# Mutating an antibody Fv against a Bacillus thermotolerans acetyltransferase

The binder covers a surface of this acetyltransferase made up of several strands, a glycine-rich loop, and a helix bearing tyrosine and basic side chains. All structures and outcomes here come from a structural model and have not been verified by experiment.

Target: MNIEHENGRFFIEKDGELLAELTYAPAGSSEIEVDHTYVSDELRGQGVAGQLVDEAAEYAREQNKKIIPTCTYAKAKMERDEKYKDVLAQ

Starting Fv: VH: QVQLVQSGAEVKKPGSSVKVSCKASGGSFSKFEISWVRQAPGQGLEWMGGIYPIYGSTNYAQKFQGRVTITADESTSTAYMELSSLRSEDTAVYYCARFPIWNIKREQETVWGQGTMVTVSS VL: QSVLTQPPSVSGAPGQRVTISCTGGNSFADEVFIVHWYQQLPGAAPKLLIYGNDERPSGVPDRFSGSQSGTSASLAITGLQADDEADYYCQSYLFDDNLAFFGGGTQLTVL

A model of the two together, with the target as the first chain:
């Protein structure tokens, strides 16, 4: 399953139909705010929401930025899992 | 403040269908999921399904799959829940609601409708 | 059986502290566990009490609090008042499945 990236979003699309997305926006010079996560019924049970957060975390690492998670899922995911410690904003 | 206002009480015969409306005002309609929850007399809350109007995406609890249809009309900011093949066990209060699953900064858009009593009797 | 398990009832005296547990079943073992709490007074629609495990909406007194660890969550009520007598529901989501679940509800009695 291919997660695509454009400025401000990670997403999965099939035949012109949006199947999943995570959106983010700049939050100052050194942080991005992850503010929305959506997964369609077609991608049900495949761990896609977590994969989207992983992509956002890797992007933040590559850009030397921290994530402010205001999306309820992203906040809980990043606070739970130790692997996000290096990119989670204080 | 966001409000969800539902259609009035209904009395239905077994085997028929009911369609309950849920009109949103005072906030964004299309950005966030609207769910339907029912509560039979003396029982707990039971999630039936929901719709994400901006995506046109619906999802249903397995128990109701095949009997429930949830739709939305963005032009009127109204969601609908239709339950078919009614039985006496479907007698309940039906709520529409928006749940706080999208953003911790938008708590004010987490609301429940007033409920719609649907009675199924012969 | 409910995917979210709550005790059917709890009780406490005025001024005391009570807790209400909410435990996710196997479906939540590999998922992020996010719990919302609702208060339902007799004859009323449910009202949001706690969201995102531990966030308190405006207008909810700070004697209501939530916590979460693993697949367990807890609602704590301190300084118990007669008006707290109500049914309390936890709710969670399987985000990858777009499915919501409610616990069976807990009836709080203030003695």
């Amino acid at each position: 399953m291919n997660i695509e990236h454009e400025n401000g979003r990670f997403f999965i699309e099939k035949d012109g139909e949006l199947l999943a997305e995570l959106t983010y926006a700049p939050a100052g010079s050194s942080e991005i705010e992850v503010d929305h996560t959506y997964v369609s019924d077609e991608l049900r049970g495949q761990g896609v929401a977590g994969q989207l957060v992983d992509e956002a975390a890797e992007y933040a690492r590559e850009q030397n930025k921290k994530i402010i998670p205001t999306c309820t899922y992203a906040k809980a995911k990043m606070e739970r899992d130790e692997k996000y410690k290096d990119v989670l904003a204080q | 403040q966001v409000q969800l206002v539902q259609s009035g009480a209904e009395v239905k015969k077994p085997g028929s269908s009911v369609k309950v409306s849920c009109k949103a005002s005072g906030g964004s309609f299309s950005k966030f999921e609207i769910s339907w929850v029912r509560q039979a007399p003396g029982q707990g809350l039971e999630w039936m399904g929901g719709i994400y109007p901006i995506y046109g995406s619906t999802n249903y609890a397995q128990k109701f799959q095949g009997r429930v249809t949830i739709t939305a009309d963005e032009s009127t900011s109204t969601a609908y829940m239709e339950l078919s093949s009614l039985r006496s066990e479907d007698t309940a209060v039906y709520y529409c609601a928006r749940f706080p699953i999208w953003n911790i900064k938008r708590e004010q858009e987490t609301v429940w409708g007033q409920g719609t009593m649907v009675t199924v009797s012969s | 059986q409910s995917v979210l398990t709550q005790p059917p009832s709890v009780s406490g005296a005025p001024g005391q502290r009570v807790t209400i547990s909410c435990t996710g079943g196997n479906s939540f073992a590999d998922e992020v566990f996010i719990v919302h709490w609702y208060q339902q007074l007799p004859g009323a629609a449910p009202k949001l009490l706690i969201y995102g495990n531990d966030e308190r909406p405006s207008g909810v007194p700070d004697r209501f609090s939530g916590s979460q660890s693993g697949t367990s969550a807890s609602l704590a009520i301190t300084g118990l008042q007669a008006d707290d007598e109500a049914d309390y529901y936890c709710q969670s989501y399987l985000f990858d499945d777009n499915l919501a679940f409610f616990g069976g509800g807990t009836q709080l009695t203030v003695l």

Numbering is sequential along each chain. Each mutant is made from, and compared with, the best design so far.

## Heavy-chain Y55F, light-chain F95L

Predicted affinity falls sharply. Heavy-chain Y55 in CDR-H2 hydrogen-bonds to target E21 and H36, and light-chain F95 in CDR-L3 rests against target Y73. Losing the hydroxyl or the ring could matter, but the mutant cannot be placed reliably.

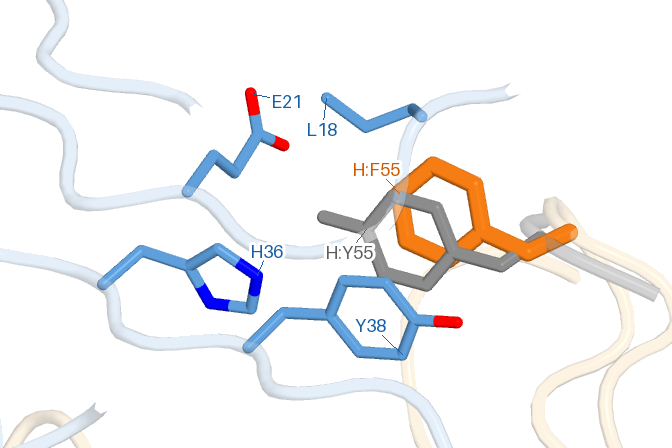
Heavy-chain Y55F overlaid on the earlier pose near target L18, E21, H36 and Y38, with the old side chain gray, the new orange and the target blue. The close-ups each come from a single predicted structure, whose polar contacts are dashed; the text follows the consensus of the predictions, so the two can differ.

## Heavy-chain W102F and I104G, light-chain G52D and D97S

Predicted affinity holds about level. In CDR-H3, glycine gives up the isoleucine's packing against target T70, T72 and K75, while heavy-chain F102 and N103 gain backbone hydrogen bonds to target Y73 and T37, respectively. These changes may offset each other. The starting design stays.

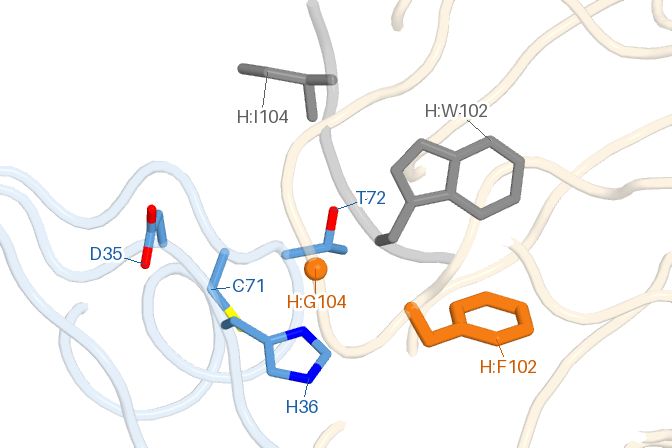
Heavy-chain I104G and W102F near target D35, H36, C71 and T72, with the old binder overlaid on the new pose.

## Heavy-chain W102F, light-chain A29P, N53D and F95Y

Predicted affinity rises sharply, and all four mutations carry forward. Heavy-chain F102 forms a backbone hydrogen bond with target T72, which the tryptophan only grazed. Light-chain D53 brings CDR-L2 into a salt bridge with target R80, and light-chain Y95 keeps the ring against target Y73 while adding a hydrogen bond to T72. Light-chain P29 makes no lasting contact. Better polar pairing is a plausible cause, though no mutation is isolated.

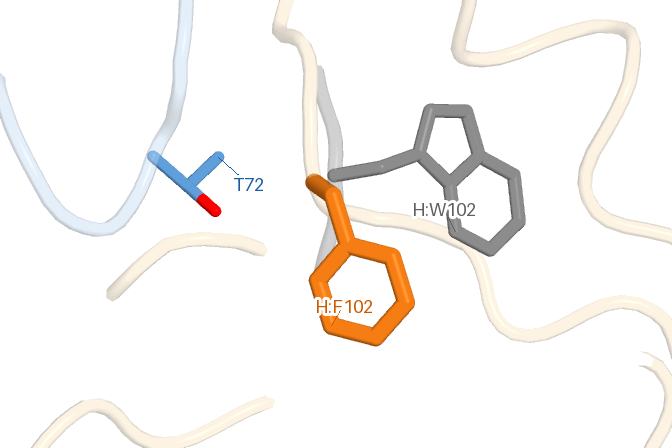
Heavy-chain W102F beside target T72.

## Heavy-chain K31P and I104L, light-chain V32D and D96H

This combination brings a large fall in predicted affinity, and its pose is uncertain. Light-chain V32 in CDR-L1 lies against target Y73, A76 and K77, where burying a charge could be costly. Histidine may also disrupt the hydrogen bonds from light-chain D96 to the backbone of target G47 and A49.

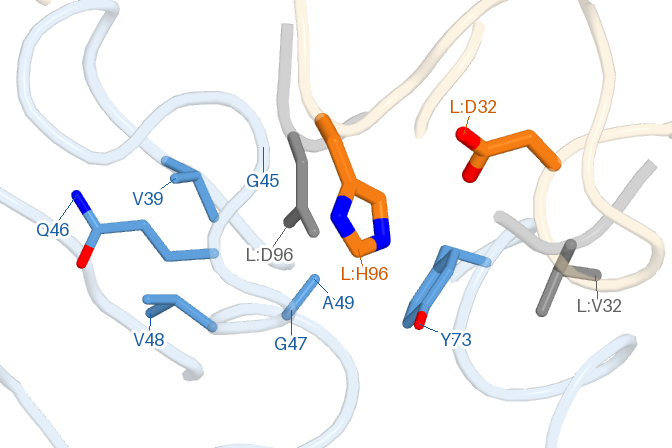
Light-chain D96H and V32D near target G47, A49 and Y73.

## Heavy-chain K31T, Y55M and N103W, light-chain F33Y

Predicted affinity falls steeply, with no dependable binding geometry. Methionine cannot reproduce the hydroxyl bonds of heavy-chain Y55. Tryptophan may be too bulky to replace heavy-chain N103, which hydrogen-bonds to target T70 and the D35 backbone.

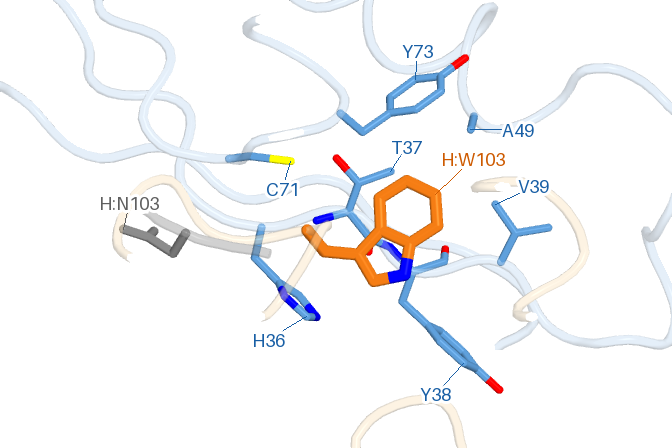
Heavy-chain N103W overlaid on the earlier pose near target H36, T37, C71 and Y73.

## Light-chain F33I and D96M

The pair makes predicted affinity fall a long way. Light-chain I33 retains its backbone bond to target R80. Methionine touches target G47 and Y73 and bonds through its backbone to G45, but loses the aspartate's bonds to G47 and A49. This loop probably prefers a side chain that accepts hydrogen bonds.

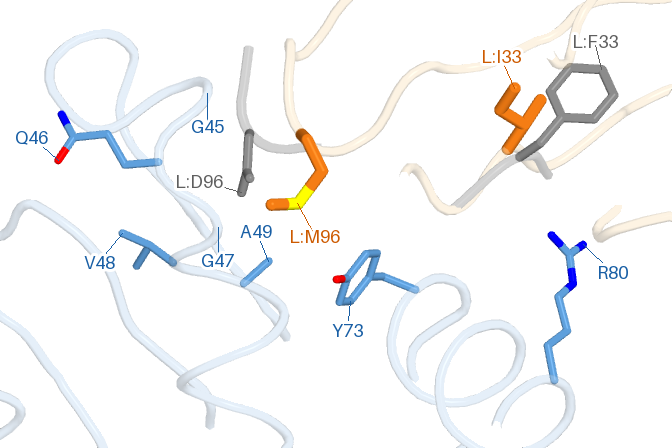
Light-chain D96M and F33I with target G45, G47, A49, Y73 and R80.

## Heavy-chain Y52N, light-chain F33Y

Predicted affinity falls heavily. Heavy-chain Y52 leans against target Y38, a contact the smaller asparagine loses. Light-chain Y33 still bonds to target R80, but CDR-L3 loses bonds to target G45 and A49. The missing ring may help hold the whole Fv in position.

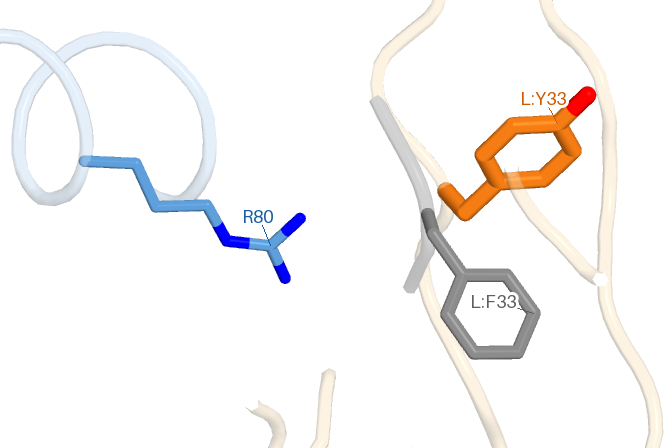
Light-chain F33Y beside target R80.

## Heavy-chain F102W, light-chain D54F

A clear fall in predicted affinity follows. The restored tryptophan keeps the backbone bond to target T72, and light-chain position 54 makes no lasting contact with either side chain. Light-chain Y95 loses its bond to target T72, but the contacts otherwise explain little.

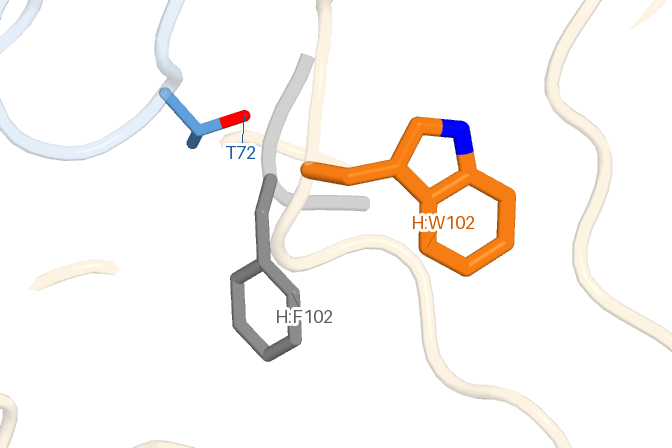
Heavy-chain F102W beside target T72.

## Light-chain I34S and D97G

Predicted affinity falls markedly. Serine loses the isoleucine's nonpolar contact with target A76, and glycine loses the aspartate's bond to the target G45 backbone. Trimming both side chains probably loosens the light chain's hold on helix and loop.

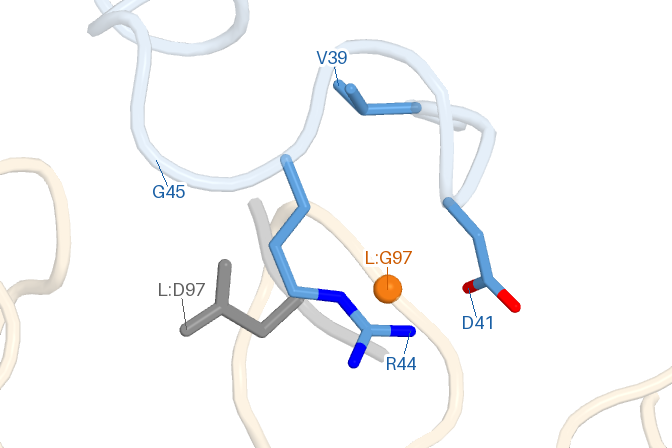
Light-chain D97G near target V39, D41, R44 and G45.

## Heavy-chain T58I, light-chain D96N

Predicted affinity clearly rises, and both mutations join the best design so far. Light-chain N96 nestles against target G47 and A49 and hydrogen-bonds to the V48 and A49 backbone. A neutral amide may keep the polar fit while costing less to bury. Heavy-chain position 58 only brushes target D41, before and after.

Heavy-chain Y52 gains a bond to target H36. The salt bridge from heavy-chain K105 to target E33 disappears, as does the bond from light-chain Y95 to target T72.

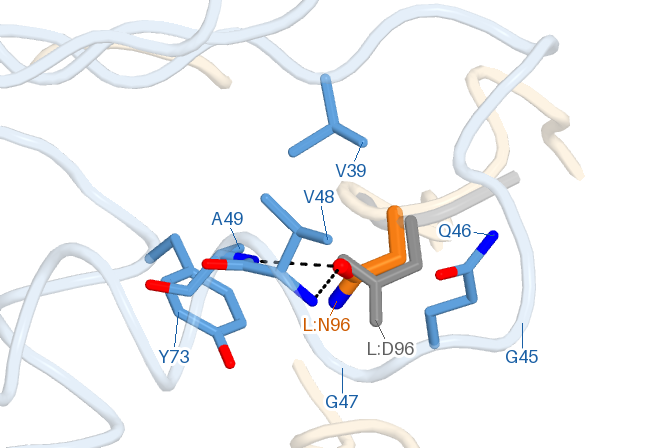
Light-chain D96N near target G47, V48 and A49.

## Heavy-chain F102Y, light-chain Y95W, N96I and L99Y

Together these cause a steep fall in predicted affinity. Light-chain I96 contacts target V39 but loses the amide's bonds, while light-chain W95 exchanges target T72 for T37. Heavy-chain Y52 loses its hold on target H36 and Y38, suggesting that the added bulk shifts the Fv.

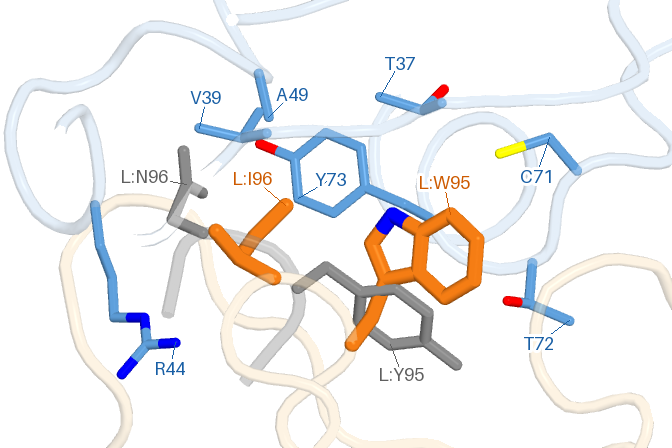
Light-chain N96I and Y95W near target T37, V39, T72 and Y73.

## Light-chain V32L and N96Y

Predicted affinity plainly falls. Leucine keeps the valine's helix contacts except target R80. Tyrosine bonds to target T37 and spreads across Y38, V39, R44 and A49, but gives up the bonds to the V48 and A49 backbone. Broader contact apparently does not make up for the losses.

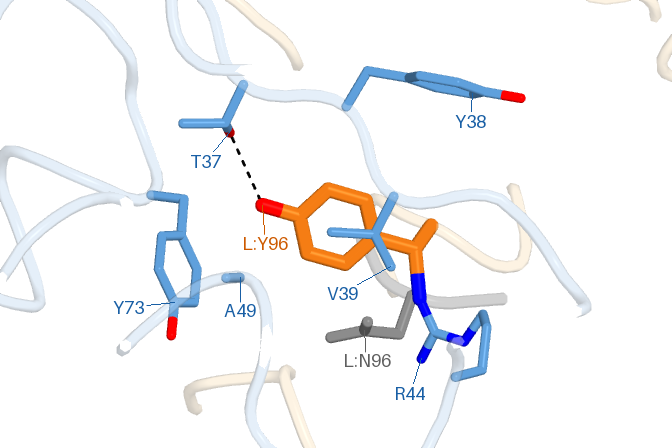
Light-chain N96Y near target T37, Y38, V39, R44 and A49, with the old binder overlaid on the new pose.

## Heavy-chain Y55F, light-chain F33V

The fall in predicted affinity is large. Without its hydroxyl, heavy-chain F55 keeps target Y38 but loses L18, E21 and H36, and heavy-chain Y52 and S57 both leave target Y38. The hydroxyl may anchor CDR-H2, although light-chain V33 also loses its backbone bond to target R80.

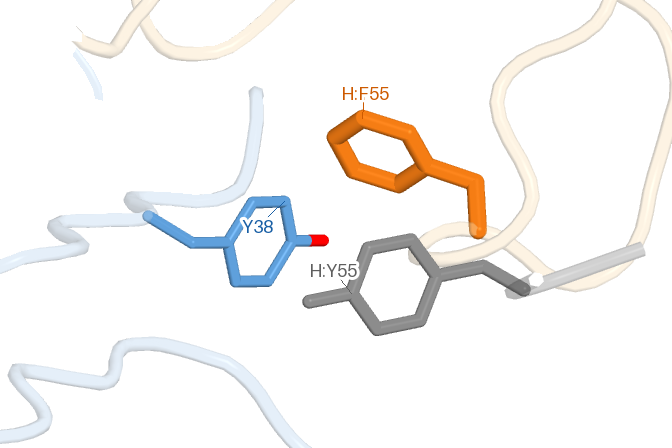
Heavy-chain Y55F beside target Y38, with the old binder overlaid on the new pose.

## Heavy-chain S57G, I58V and F102L, light-chain I34M

Predicted affinity falls far. Heavy-chain G57 only skims target Y38, where serine made steady contact. Light-chain M34 keeps target T72 but loses Y73 and A76. Heavy-chain L102 preserves the backbone bond to target T72, so looser packing is a possible cause.

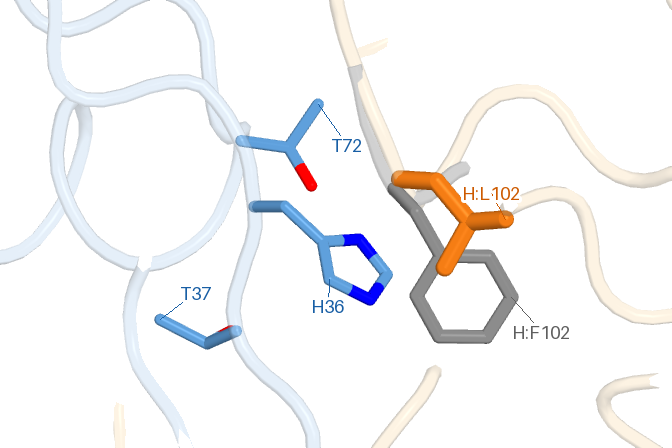
Heavy-chain F102L near target H36, T37 and T72.

## Heavy-chain S57G, F102I and K105A, light-chain F33W

Here predicted affinity falls sharply, and the model finds no trustworthy pose. Shortening heavy-chain S57 and K105 could remove contacts with target Y38 and T70, respectively, but the cause remains unresolved.

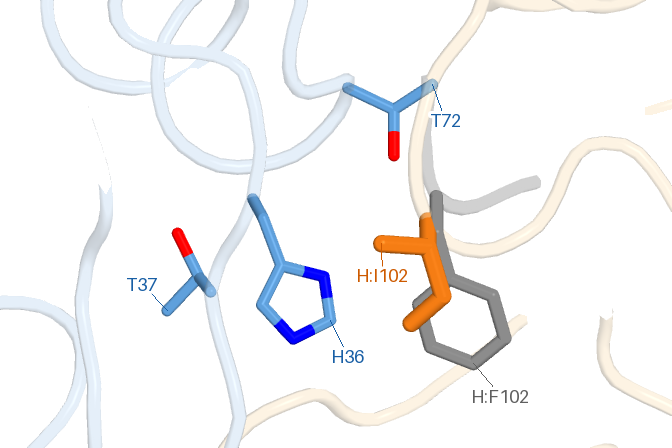
Heavy-chain F102I near target H36, T37 and T72.

## Heavy-chain P100Y, light-chain F33L

Predicted affinity falls distinctly. Tyrosine loses the proline's faint contact with target T72, while light-chain L33 keeps the backbone bond to target R80. Heavy-chain Y52 and N103 lose bonds to target H36 and T72, respectively, perhaps because removing proline reshapes CDR-H3.

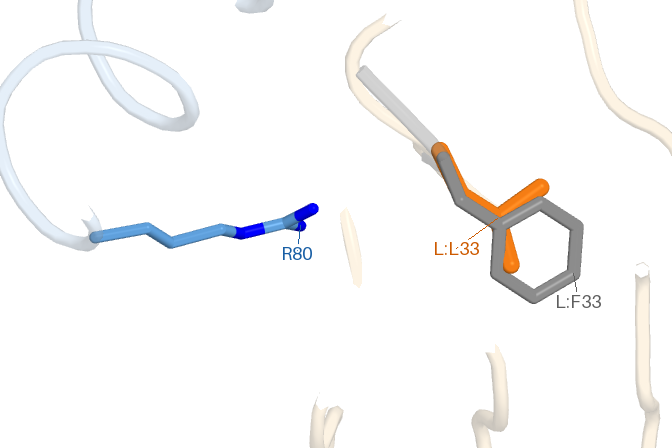
Light-chain F33L beside target R80.

## The final design

The best design combines heavy-chain T58I and W102F with light-chain A29P, N53D, F95Y and D96N. Its predicted affinity is far above that of the start, and its interface is confidently modelled.

Final Fv: VH: QVQLVQSGAEVKKPGSSVKVSCKASGGSFSKFEISWVRQAPGQGLEWMGGIYPIYGSINYAQKFQGRVTITADESTSTAYMELSSLRSEDTAVYYCARFPIFNIKREQETVWGQGTMVTVSS VL: QSVLTQPPSVSGAPGQRVTISCTGGNSFPDEVFIVHWYQQLPGAAPKLLIYGDDERPSGVPDRFSGSQSGTSASLAITGLQADDEADYYCQSYLYNDNLAFFGGGTQLTVL

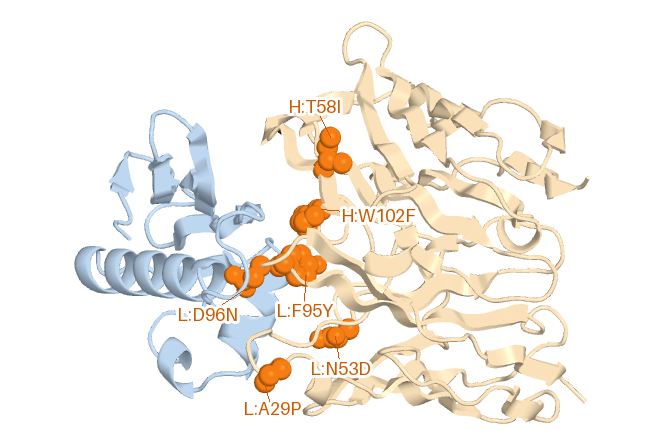
The final complex, with the target pale blue, the binder pale orange and the mutated side chains as orange spheres.

## What this target wants

On the strands, the predictions favor tyrosines at heavy-chain 52 and 55, with rings against target Y38 and hydroxyls available to H36 and E21. Around target T70 and T72, they favor a hydrogen-bonded CDR-H3 with heavy-chain F102 and N103.

Along the helix, they favor branched, nonpolar light-chain V32 and I34, an aromatic light-chain Y95 against target Y73, and acidic light-chain D53 and E55 facing target R80 and K75. The backbone of target V48 and A49 is best matched by a small neutral amide at light-chain 96.

The predictions argue against bulky or nonpolar replacements for that amide, removing the heavy-chain Y55 hydroxyl, and replacing light-chain F33, whose role the contacts leave unclear. Restoring the salt bridge to target E33 does not rescue any mutant. Because mutations always come in groups, each single-position preference remains an inference.